# A minibinder at the helix and strand edge of an oxidoreductase

A glutamate at the end of a β-strand, directly ahead of a lysine and a proline, was the landmark of this site. Nearby lay a largely hydrophobic surface and a helix emerging from a glycine-rich loop. The target was a Gfo/Idh/MocA family oxidoreductase from unclassified Caldilineaceae, possibly a single domain of it, and the binder was a 66-residue miniprotein. All structures and effects on binding described here were computed, and none was tested at the bench.

Target sequence: MTLRAGIVGCGGISRAHATAYANLEGVTLSALCDINPKALNTRADEHDVSARYTDYEKMFRQEELDVISVCTHAPLHGPVAIAAARHGVNVLSEKPLSVDLQTADKMLAA

Starting binder: MSEEDKEKLEYYLERLEKQEEEVQEAVKELLEKIRSNPGGVVHIEVDDSYALTDEELEELKALLNQ

Folding the sequences together gives this model.
């Protein structure tokens, strides 16, 4: 069974996620979402994705996705992940706090 | 191209390669967990320490076009 993947956020970081879905067996990149139509269409054209959305809630309602990558700015990670979970969609998100957490750990160790 | 520019170029290219490796491994882990937990919703965070910002990517493109 091939899992269907989507990406929310089509900036430069999403390229690695789109490439991973294209290279791995058992998953296909089925839908893309970004509020910026230029970024959306550029990434979608690169991967021949026809299901393009500027609203991630609409994408979750209209597509039957198994997994999404959250490649947005950090404030949207929570809201998008929550919306995905409400639709039974598994989430891979960027960990924007990893640098801040590493810095905090170094300060505490001093 | 200055020595500083050459070092920055190499640094950005190494970060791109590492980020692609991290994302590929995270997707593999996620797919395995999805298959082993068919009734649940899995959330995995990828280490983005190596990710270039949009600004850094534009700078990289400029360096490559010299």
């Amino acid at each position: 069974m091939t899992l269907r993947a989507g990406i929310v956020g089509c900036g430069g970081i999403s390229r690695a996620h789109a490439t991973a879905y294209a290279n791995l067996e058992g998953v296909t990149l089925s839908a893309l979402c970004d509020i910026n139509p230029k970024a959306l269409n550029t990434r979608a054209d690169e991967h021949d994705v026809s299901a393009r959305y500027t609203d991630y809630e609409k994408m979750f309602r209209q597509e039957e996705l198994d997994v999404i990558s959250v490649c947005t700015h950090a404030p949207l990670h929570g809201p998008v992940a929550i919306a995905a979970a409400r639709h039974g969609v598994n989430v891979l998100s960027e960990k924007p706090l990893s640098v801040d957490l590493q810095t905090a750990d170094k300060m505490l160790a001093a | 191209m200055s020595e500083e520019d050459k070092e920055k170029l190499e640094y950005y290219l190494e970060r791109l390669e590492k980020q692609e490796e991290e994302v590929q491994e995270a997707v593999k882990e996620l797919l395995e967990k999805i298959r082993s937990n068919p009734g649940g919703v899995v959330h995995i965070e990828v280490d983005d320490s190596y990710a270039l910002t949009d600004e850094e990517l534009e700078e990289l493109k400029a360096l490559l076009n010299q």

The binder's first helix lay across target Ala16, Ala20, Leu24, Val67 and Leu92. Its strand paired with the backbone of target Val91, Ser93 and Lys95, passing the landmark Glu94, and its second helix reached target Gly12. Every mutation was made in the binder, and each variant was compared with the parent sequence, meaning the best design up to that point.

## The strand and the first helix

The variant I44L+D54N was computed to be neutral. In the binder's strand, Leu44 kept the backbone hydrogen bonds to target Val91 and Ser93 but lacked the isoleucine's packing against Leu92. In the second helix, Asn54 gave up the aspartate's hydrogen bond to the backbone of target Gly12. Neither lost contact seemed essential, and the parent sequence stood.

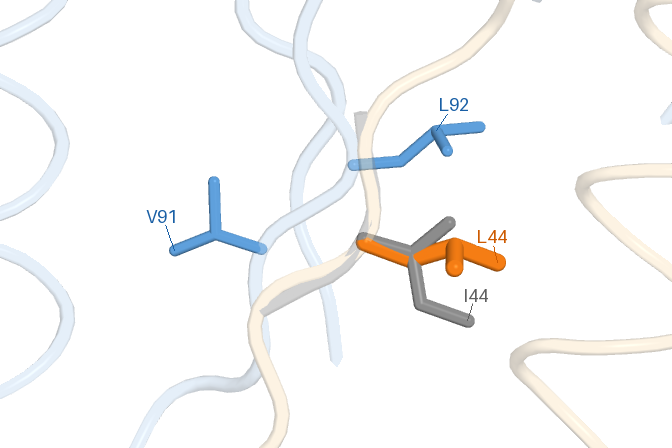
I44L beside target Val91 and Leu92, with the old side chain in gray, the new one in orange and target residues in blue. Each close-up shows one of several predicted models, with close polar atoms joined by dashes; the text counts only contacts that most of the models share.

V23Y+S49V was computed to be unfavorable, and the complex could not be modeled with confidence. Binder Val23 had rested on target Ala16 and His17, while Ser49, in a loop, had only grazed target Ser98. A tyrosine may have been too bulky for the valine's place, though that remained a guess without a reliable structure.

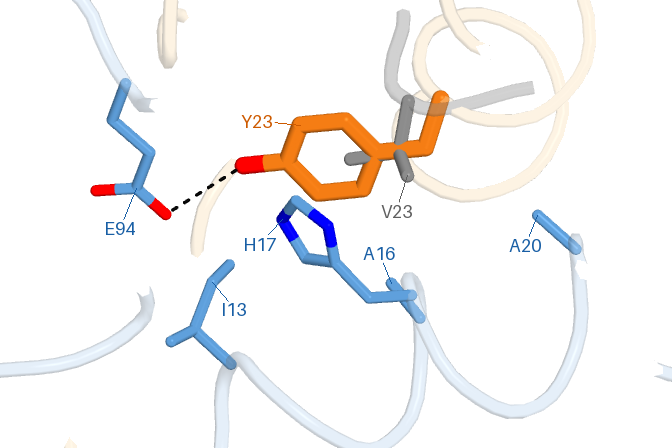
V23Y with target Ile13, Ala16, His17, Ala20 and Glu94.

For E20N+R35Y, the computed effect was neutral. In the binder's first helix, Asn20 made lighter contact with target Ala16 than the glutamate had. Tyr35 replaced a loosely engaged arginine, lying against target Leu3 and hydrogen bonding to the backbone of Met1. Packing on target Leu92, Val67 and Lys95 thinned elsewhere, so gains and losses may have canceled.

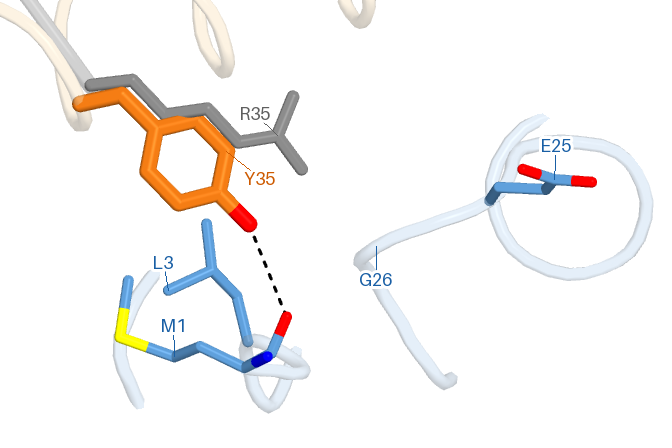
R35Y with target Met1, Leu3, Glu25 and Gly26.

## The loop beside Glu94 and the strand leading to it

L16V+V23D+D48R+S49D was computed to be unfavorable, with no dependable binding geometry. Binder Leu16 had made no lasting contact, Ser49 very little, and Asp48 had sat near the like charge of target Glu94. An arginine there might have relieved repulsion, but the variant also put a charge in place of the well-packed binder Val23. The individual effects could not be separated.

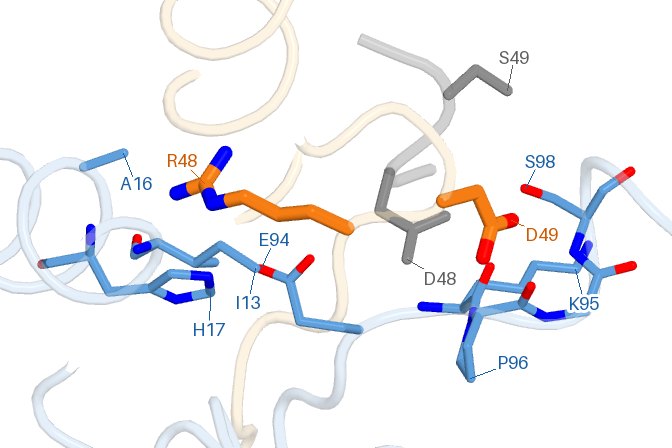
D48R and S49D, with the variant overlaid on the earlier design's pose, near target Glu94, Lys95, Pro96, Leu97 and Ser98.

Another combination, L16V+A26Q+V27A+D48N, was computed to be neutral. Binder position 16 still had no steady partner. Gln26 only brushed target Leu92, where alanine had packed, and Ala27 lost most of the valine's grip on target Ala20, Tyr21 and Leu24. Binder Asn48 removed the like-charge pairing with target Glu94 and hydrogen bonded to the Lys95 backbone, perhaps offsetting the looser helix.

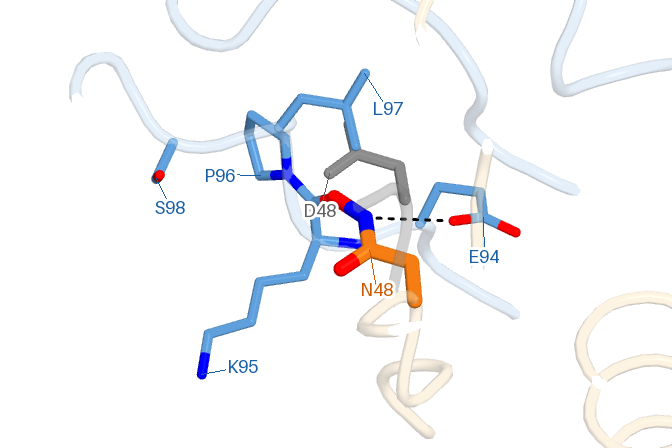
D48N with target Glu94, Lys95, Pro96, Leu97 and Ser98.

R35F+V42I likewise came out neutral in the calculation. Binder Phe35 settled on target Leu3, which the arginine had hardly reached. Binder Ile42 preserved the valine's main-chain hydrogen bonds to target Asn90 and Val91, as might be expected when a contact runs through the backbone.

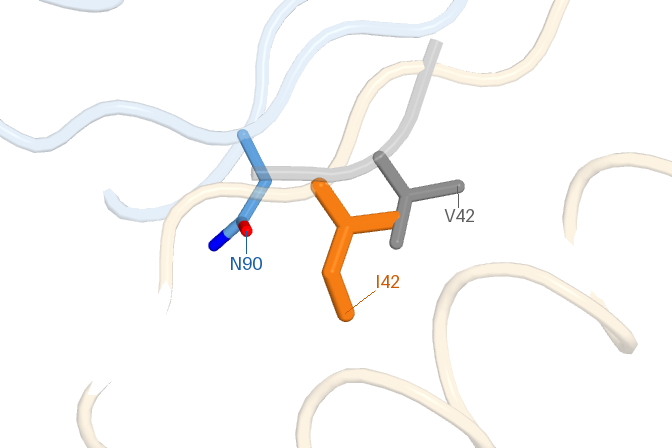
V42I beside target Asn90.

The pair V42P+D48N was computed to be unfavorable. Binder Pro42 kept the backbone pairing with target Val91 but merely leaned on Asn90, losing that hydrogen bond, and neighboring binder Val41 left target Gly88. Binder Asn48 again traded its predecessor's repulsion for a bond to the target Lys95 backbone. Proline, which has no amide hydrogen and fits strands poorly, was the likelier cause.

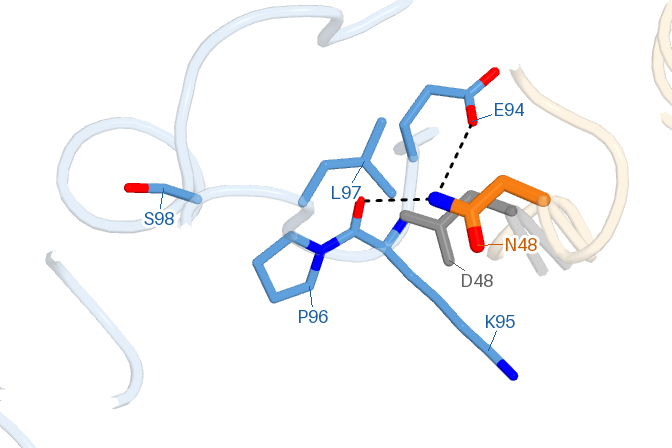
D48N alongside the target segment from Glu94 to Ser98.

## The helix face and its flanks

L16D+I44L was computed to be favorable and became the parent sequence. Where leucine had found no steady partner, binder Asp16 formed a salt bridge with target Arg15, and binder Leu57 also came to rest on that arginine. Binder Leu44 matched the isoleucine's backbone pairing and its packing on target Leu92. Since I44L had appeared earlier in a neutral variant, the new charge pair was the more plausible source of the gain.

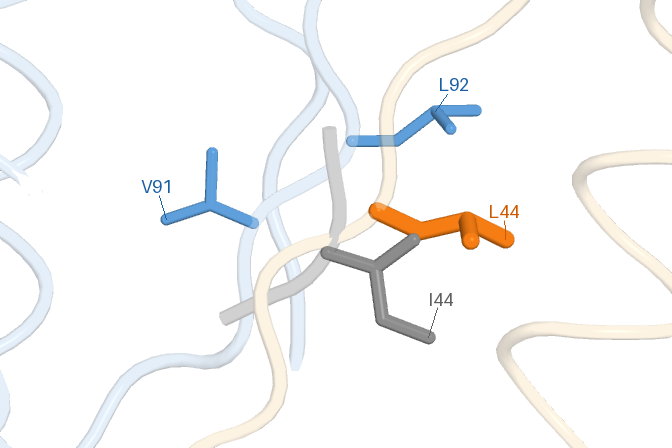
I44L with target Val91 and Leu92.

With L30V+A51L, the computed effect was unfavorable. Binder Leu30 had spanned target Val67 and Leu92, whereas the shorter valine reached only Val67. In the loop, binder Leu51 pressed on target Ile13, which alanine had just skimmed, and binder Leu57 slipped off target Arg15. Both an underfilled hydrophobic patch and a crowded loop were possible explanations.

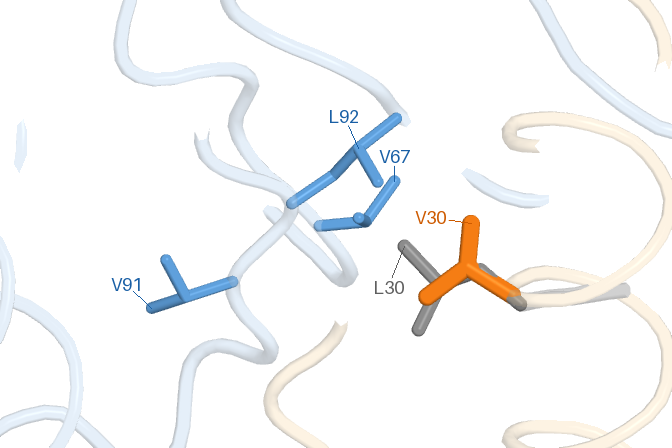
L30V with target Val67, Val91 and Leu92.

I34T+L44I+E45D+A51F was computed to be strongly unfavorable. Binder Thr34 stayed on target Val67, reached Leu3, and hydrogen bonded to Asn90 where isoleucine had packed. Binder Ile44 behaved like the leucine, and Asp45 kept contact with target Pro96 while adding a bond to the Leu97 backbone. Binder Phe51 lay against target Glu94 instead of near Ile13, and binder Leu30 lost target Leu92. That loss of hydrophobic packing may have mattered, but no single mutation could be blamed.

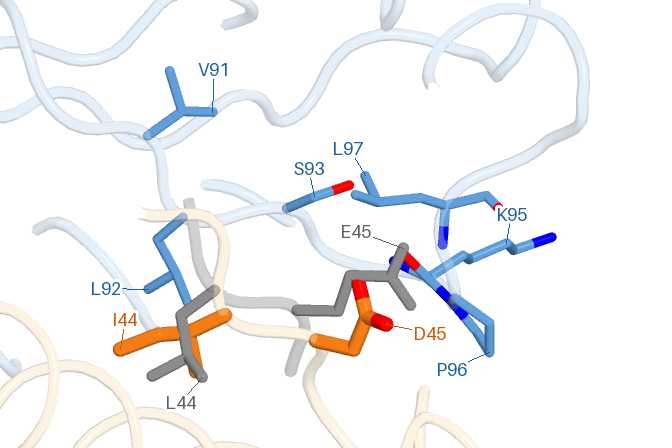
E45D and L44I along the target segment from Val91 to Leu97.

The calculation also found V27F+D48E strongly unfavorable. Binder Phe27 kept the valine's partners, target Ala20, Tyr21 and Leu24, and added His17 and Leu92. Binder Glu48 packed on target Glu94 and Lys95 while remaining near the like charge. More contact did not mean better predicted binding, possibly because the ring was too large or because the longer acid worsened the repulsion.

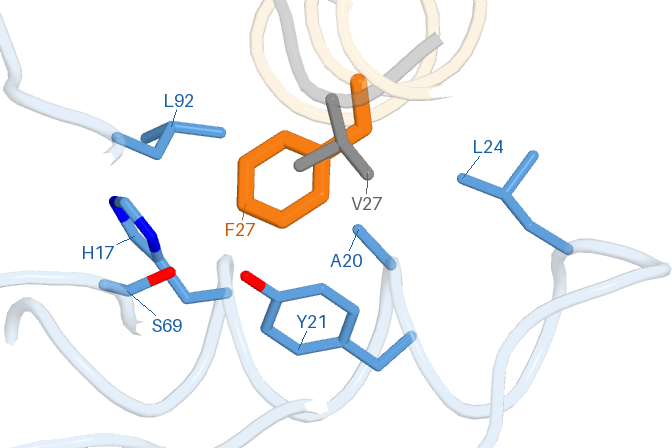
V27F among target His17, Ala20, Tyr21, Leu24, Ser69 and Leu92.

## Side chains along the strand and the rim

H43L+L57Q was computed to be unfavorable. In the binder's strand, Leu43 retained the histidine's packing on target Val91 and Leu97 but could not replace its hydrogen bond to Ser93. In the second helix, Gln57 abandoned the leucine's contact with target Arg15 and only skimmed Gly12 and Ile13. Either change could have contributed.

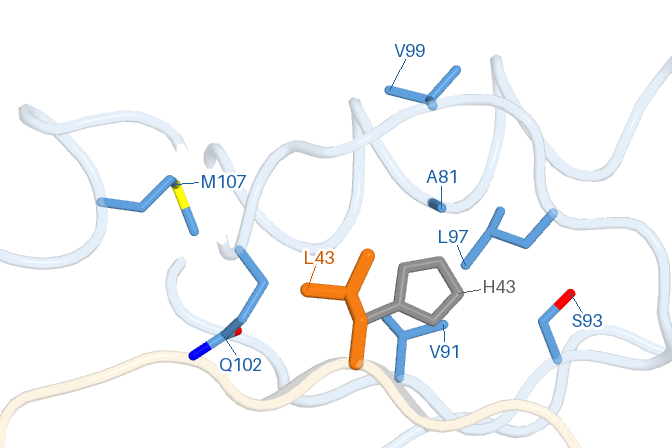
H43L with target Ala81, Val91, Ser93 and Leu97.

Q19N+K28V made no appreciable computed difference. Binder Gln19 had scarcely reached target Glu94, and the shorter asparagine was equally tentative against Ala16. Binder Val28 lay on target Leu24 just as lysine had, suggesting that this contact did not need a charge.

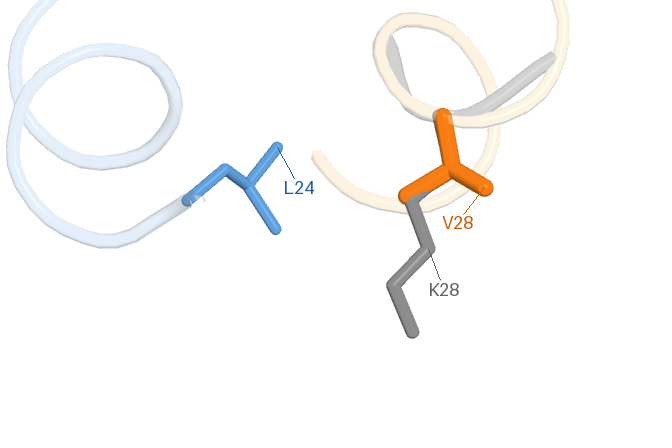
K28V beside target Leu24.

The variant L31M+E45L was computed to be unfavorable. Binder Met31 extended the leucine's contact with target Val27 to Leu3 and Gly26, and binder Leu45 lay on target Lys95 where glutamate had touched Pro96. Meanwhile, binder Val27 lost target Ala20 and binder Ile34 lost target Val67. The methionine's extra reach may have come at the expense of the helix's fit.

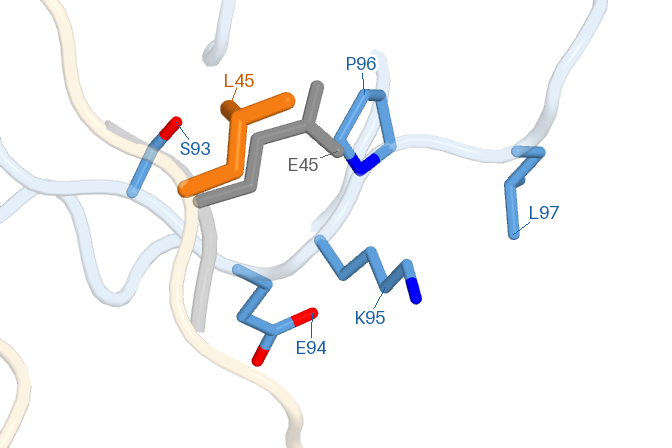
E45L with target Ser93, Glu94, Lys95, Pro96 and Leu97.

H43I+D54L was also unfavorable by computation. Binder Ile43 held on to target Val91 but lost the histidine's contacts with Leu97 and Ser93. Binder Leu54 had no stable partner, where aspartate had grazed target Gly12, and binder Leu57 left target Arg15. Both aliphatic replacements for binder His43 had thus fared poorly, though each came with another mutation.

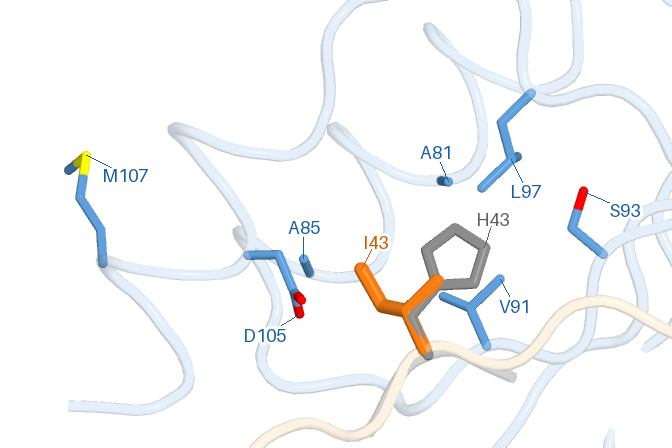
H43I with target Ala81, Ala85, Val91, Ser93 and Leu97.

## Around the glycine-rich loop and Glu94

Q19Y+L57D was computed to be favorable, and both mutations entered the parent sequence. In place of a barely engaged glutamine, binder Tyr19 packed on target Ile13, Ala16 and His17 and hydrogen bonded to His17 and Glu94. Its ring and hydroxyl appeared well suited to this partly polar surface. Binder Asp57 touched target Gly12 and turned the leucine's simple contact with Arg15 into a salt bridge. The gain could not be divided between the two.

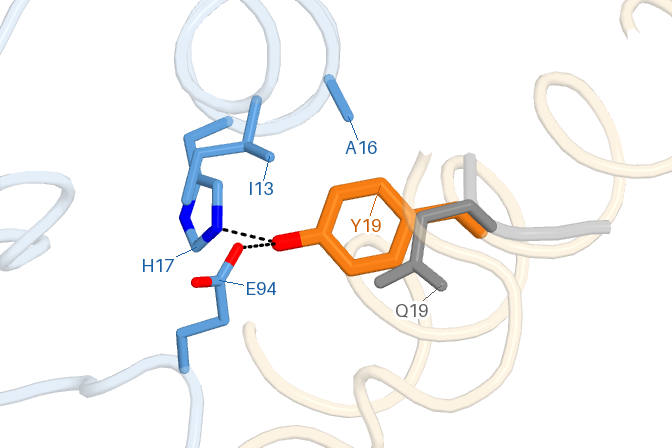
Q19Y with target Ile13, Ala16, His17 and Glu94.

For K28R+A51F, the computed outcome was strongly unfavorable. Binder Arg28 rested on target Leu24 much as lysine had. Binder Phe51 pushed against target Gly12 and Ile13, where alanine had made only light contact. Elsewhere, binder Asp16 lost its salt bridge to target Arg15, Tyr19 lost packing on target His17, and Ala26 left target Leu92. Every variant that enlarged binder Ala51 had been unfavorable, suggesting that bulk there disturbed the surrounding interface.

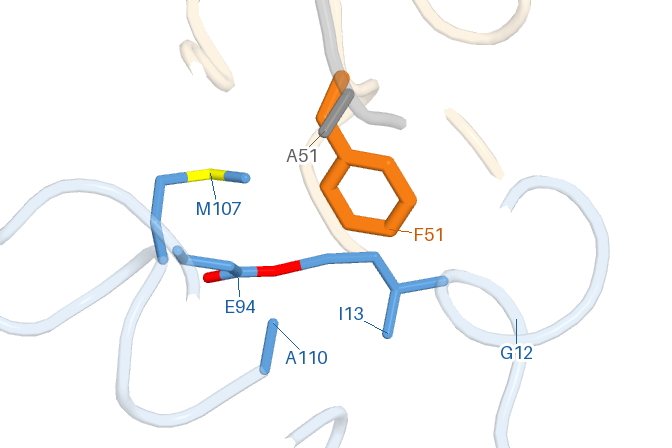
A51F with target Gly12, Ile13 and Glu94.

A26V+V42Q+E45D+D48N was computed to be favorable and was carried forward whole. Binder Val26 offered target Leu92 a larger hydrophobic group than alanine, and Gln42 preserved the backbone bonds to target Asn90 and Val91. Binder Asp45 touched target Glu94 as well as Lys95, while Asn48 sat lightly beside them without the former charge repulsion. Binder His43 lost its hydrogen bond to target Ser93, and Leu44 its packing on target Leu92, so neither contact was indispensable. Relieved repulsion and fuller packing at binder position 26 were plausible contributors, but neither was isolated.

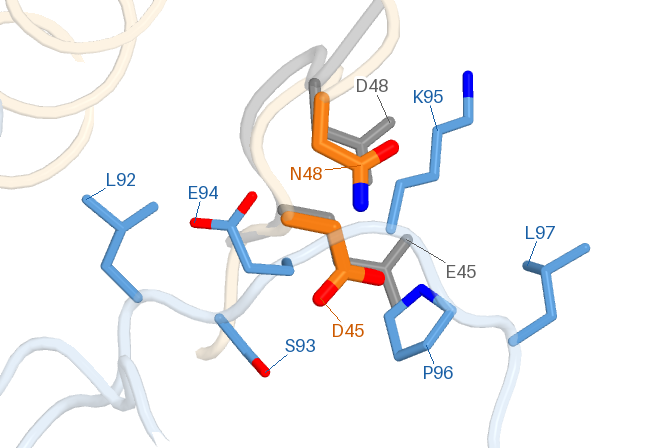
E45D and D48N along the target segment from Leu92 to Leu97.

## What the target wanted from a binder

The best design combined L16D+Q19Y+A26V+V42Q+I44L+E45D+D48N+L57D. It was computed to be far more favorable than the starting binder, with a confidently modeled interface.

Final binder: MSEEDKEKLEYYLERDEKYEEEVQEVVKELLEKIRSNPGGVQHLDVDNSYALTDEEDEELKALLNQ

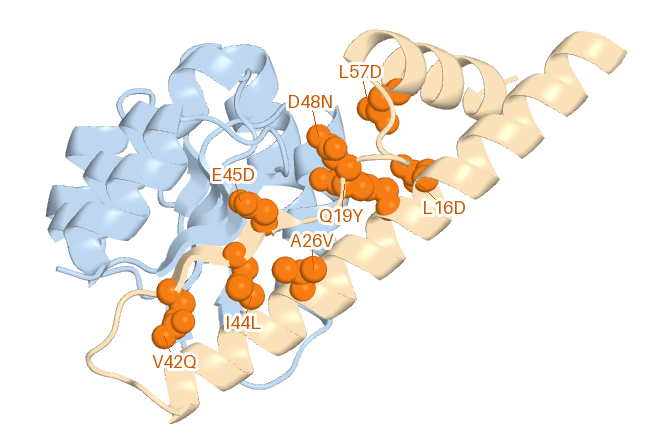
The whole final complex, with the target in pale blue, the binder in pale orange and the side chains that differ from the start as orange spheres.

The predictions favored a helix with moderately sized aliphatic side chains at binder positions 23, 26, 27, 30, 31 and 34, covering the target surface around Ala16, Ala20, Leu24, Val67 and Leu92. Beside it, they favored a regular strand through binder positions 42, 44 and 46, pairing with the backbone of target Val91, Ser93 and Lys95, with histidine retained at binder position 43.

At the polar end, the modeled preference was for aspartates at binder positions 16 and 57 facing target Arg15, a tyrosine at 19 linking target His17 and Glu94, and an uncharged asparagine at 48. Binder positions 28 and 35 appeared more tolerant.

The changes to avoid, judging from variants that always carried several mutations, were bulk at binder position 51, aromatic rings at 23 or 27, a charge at 23, a shorter side chain at 30, proline at 42, aliphatic replacements at 43 and a longer acid at 48. Throughout, the predictions favored matched size and charge over simply adding contact.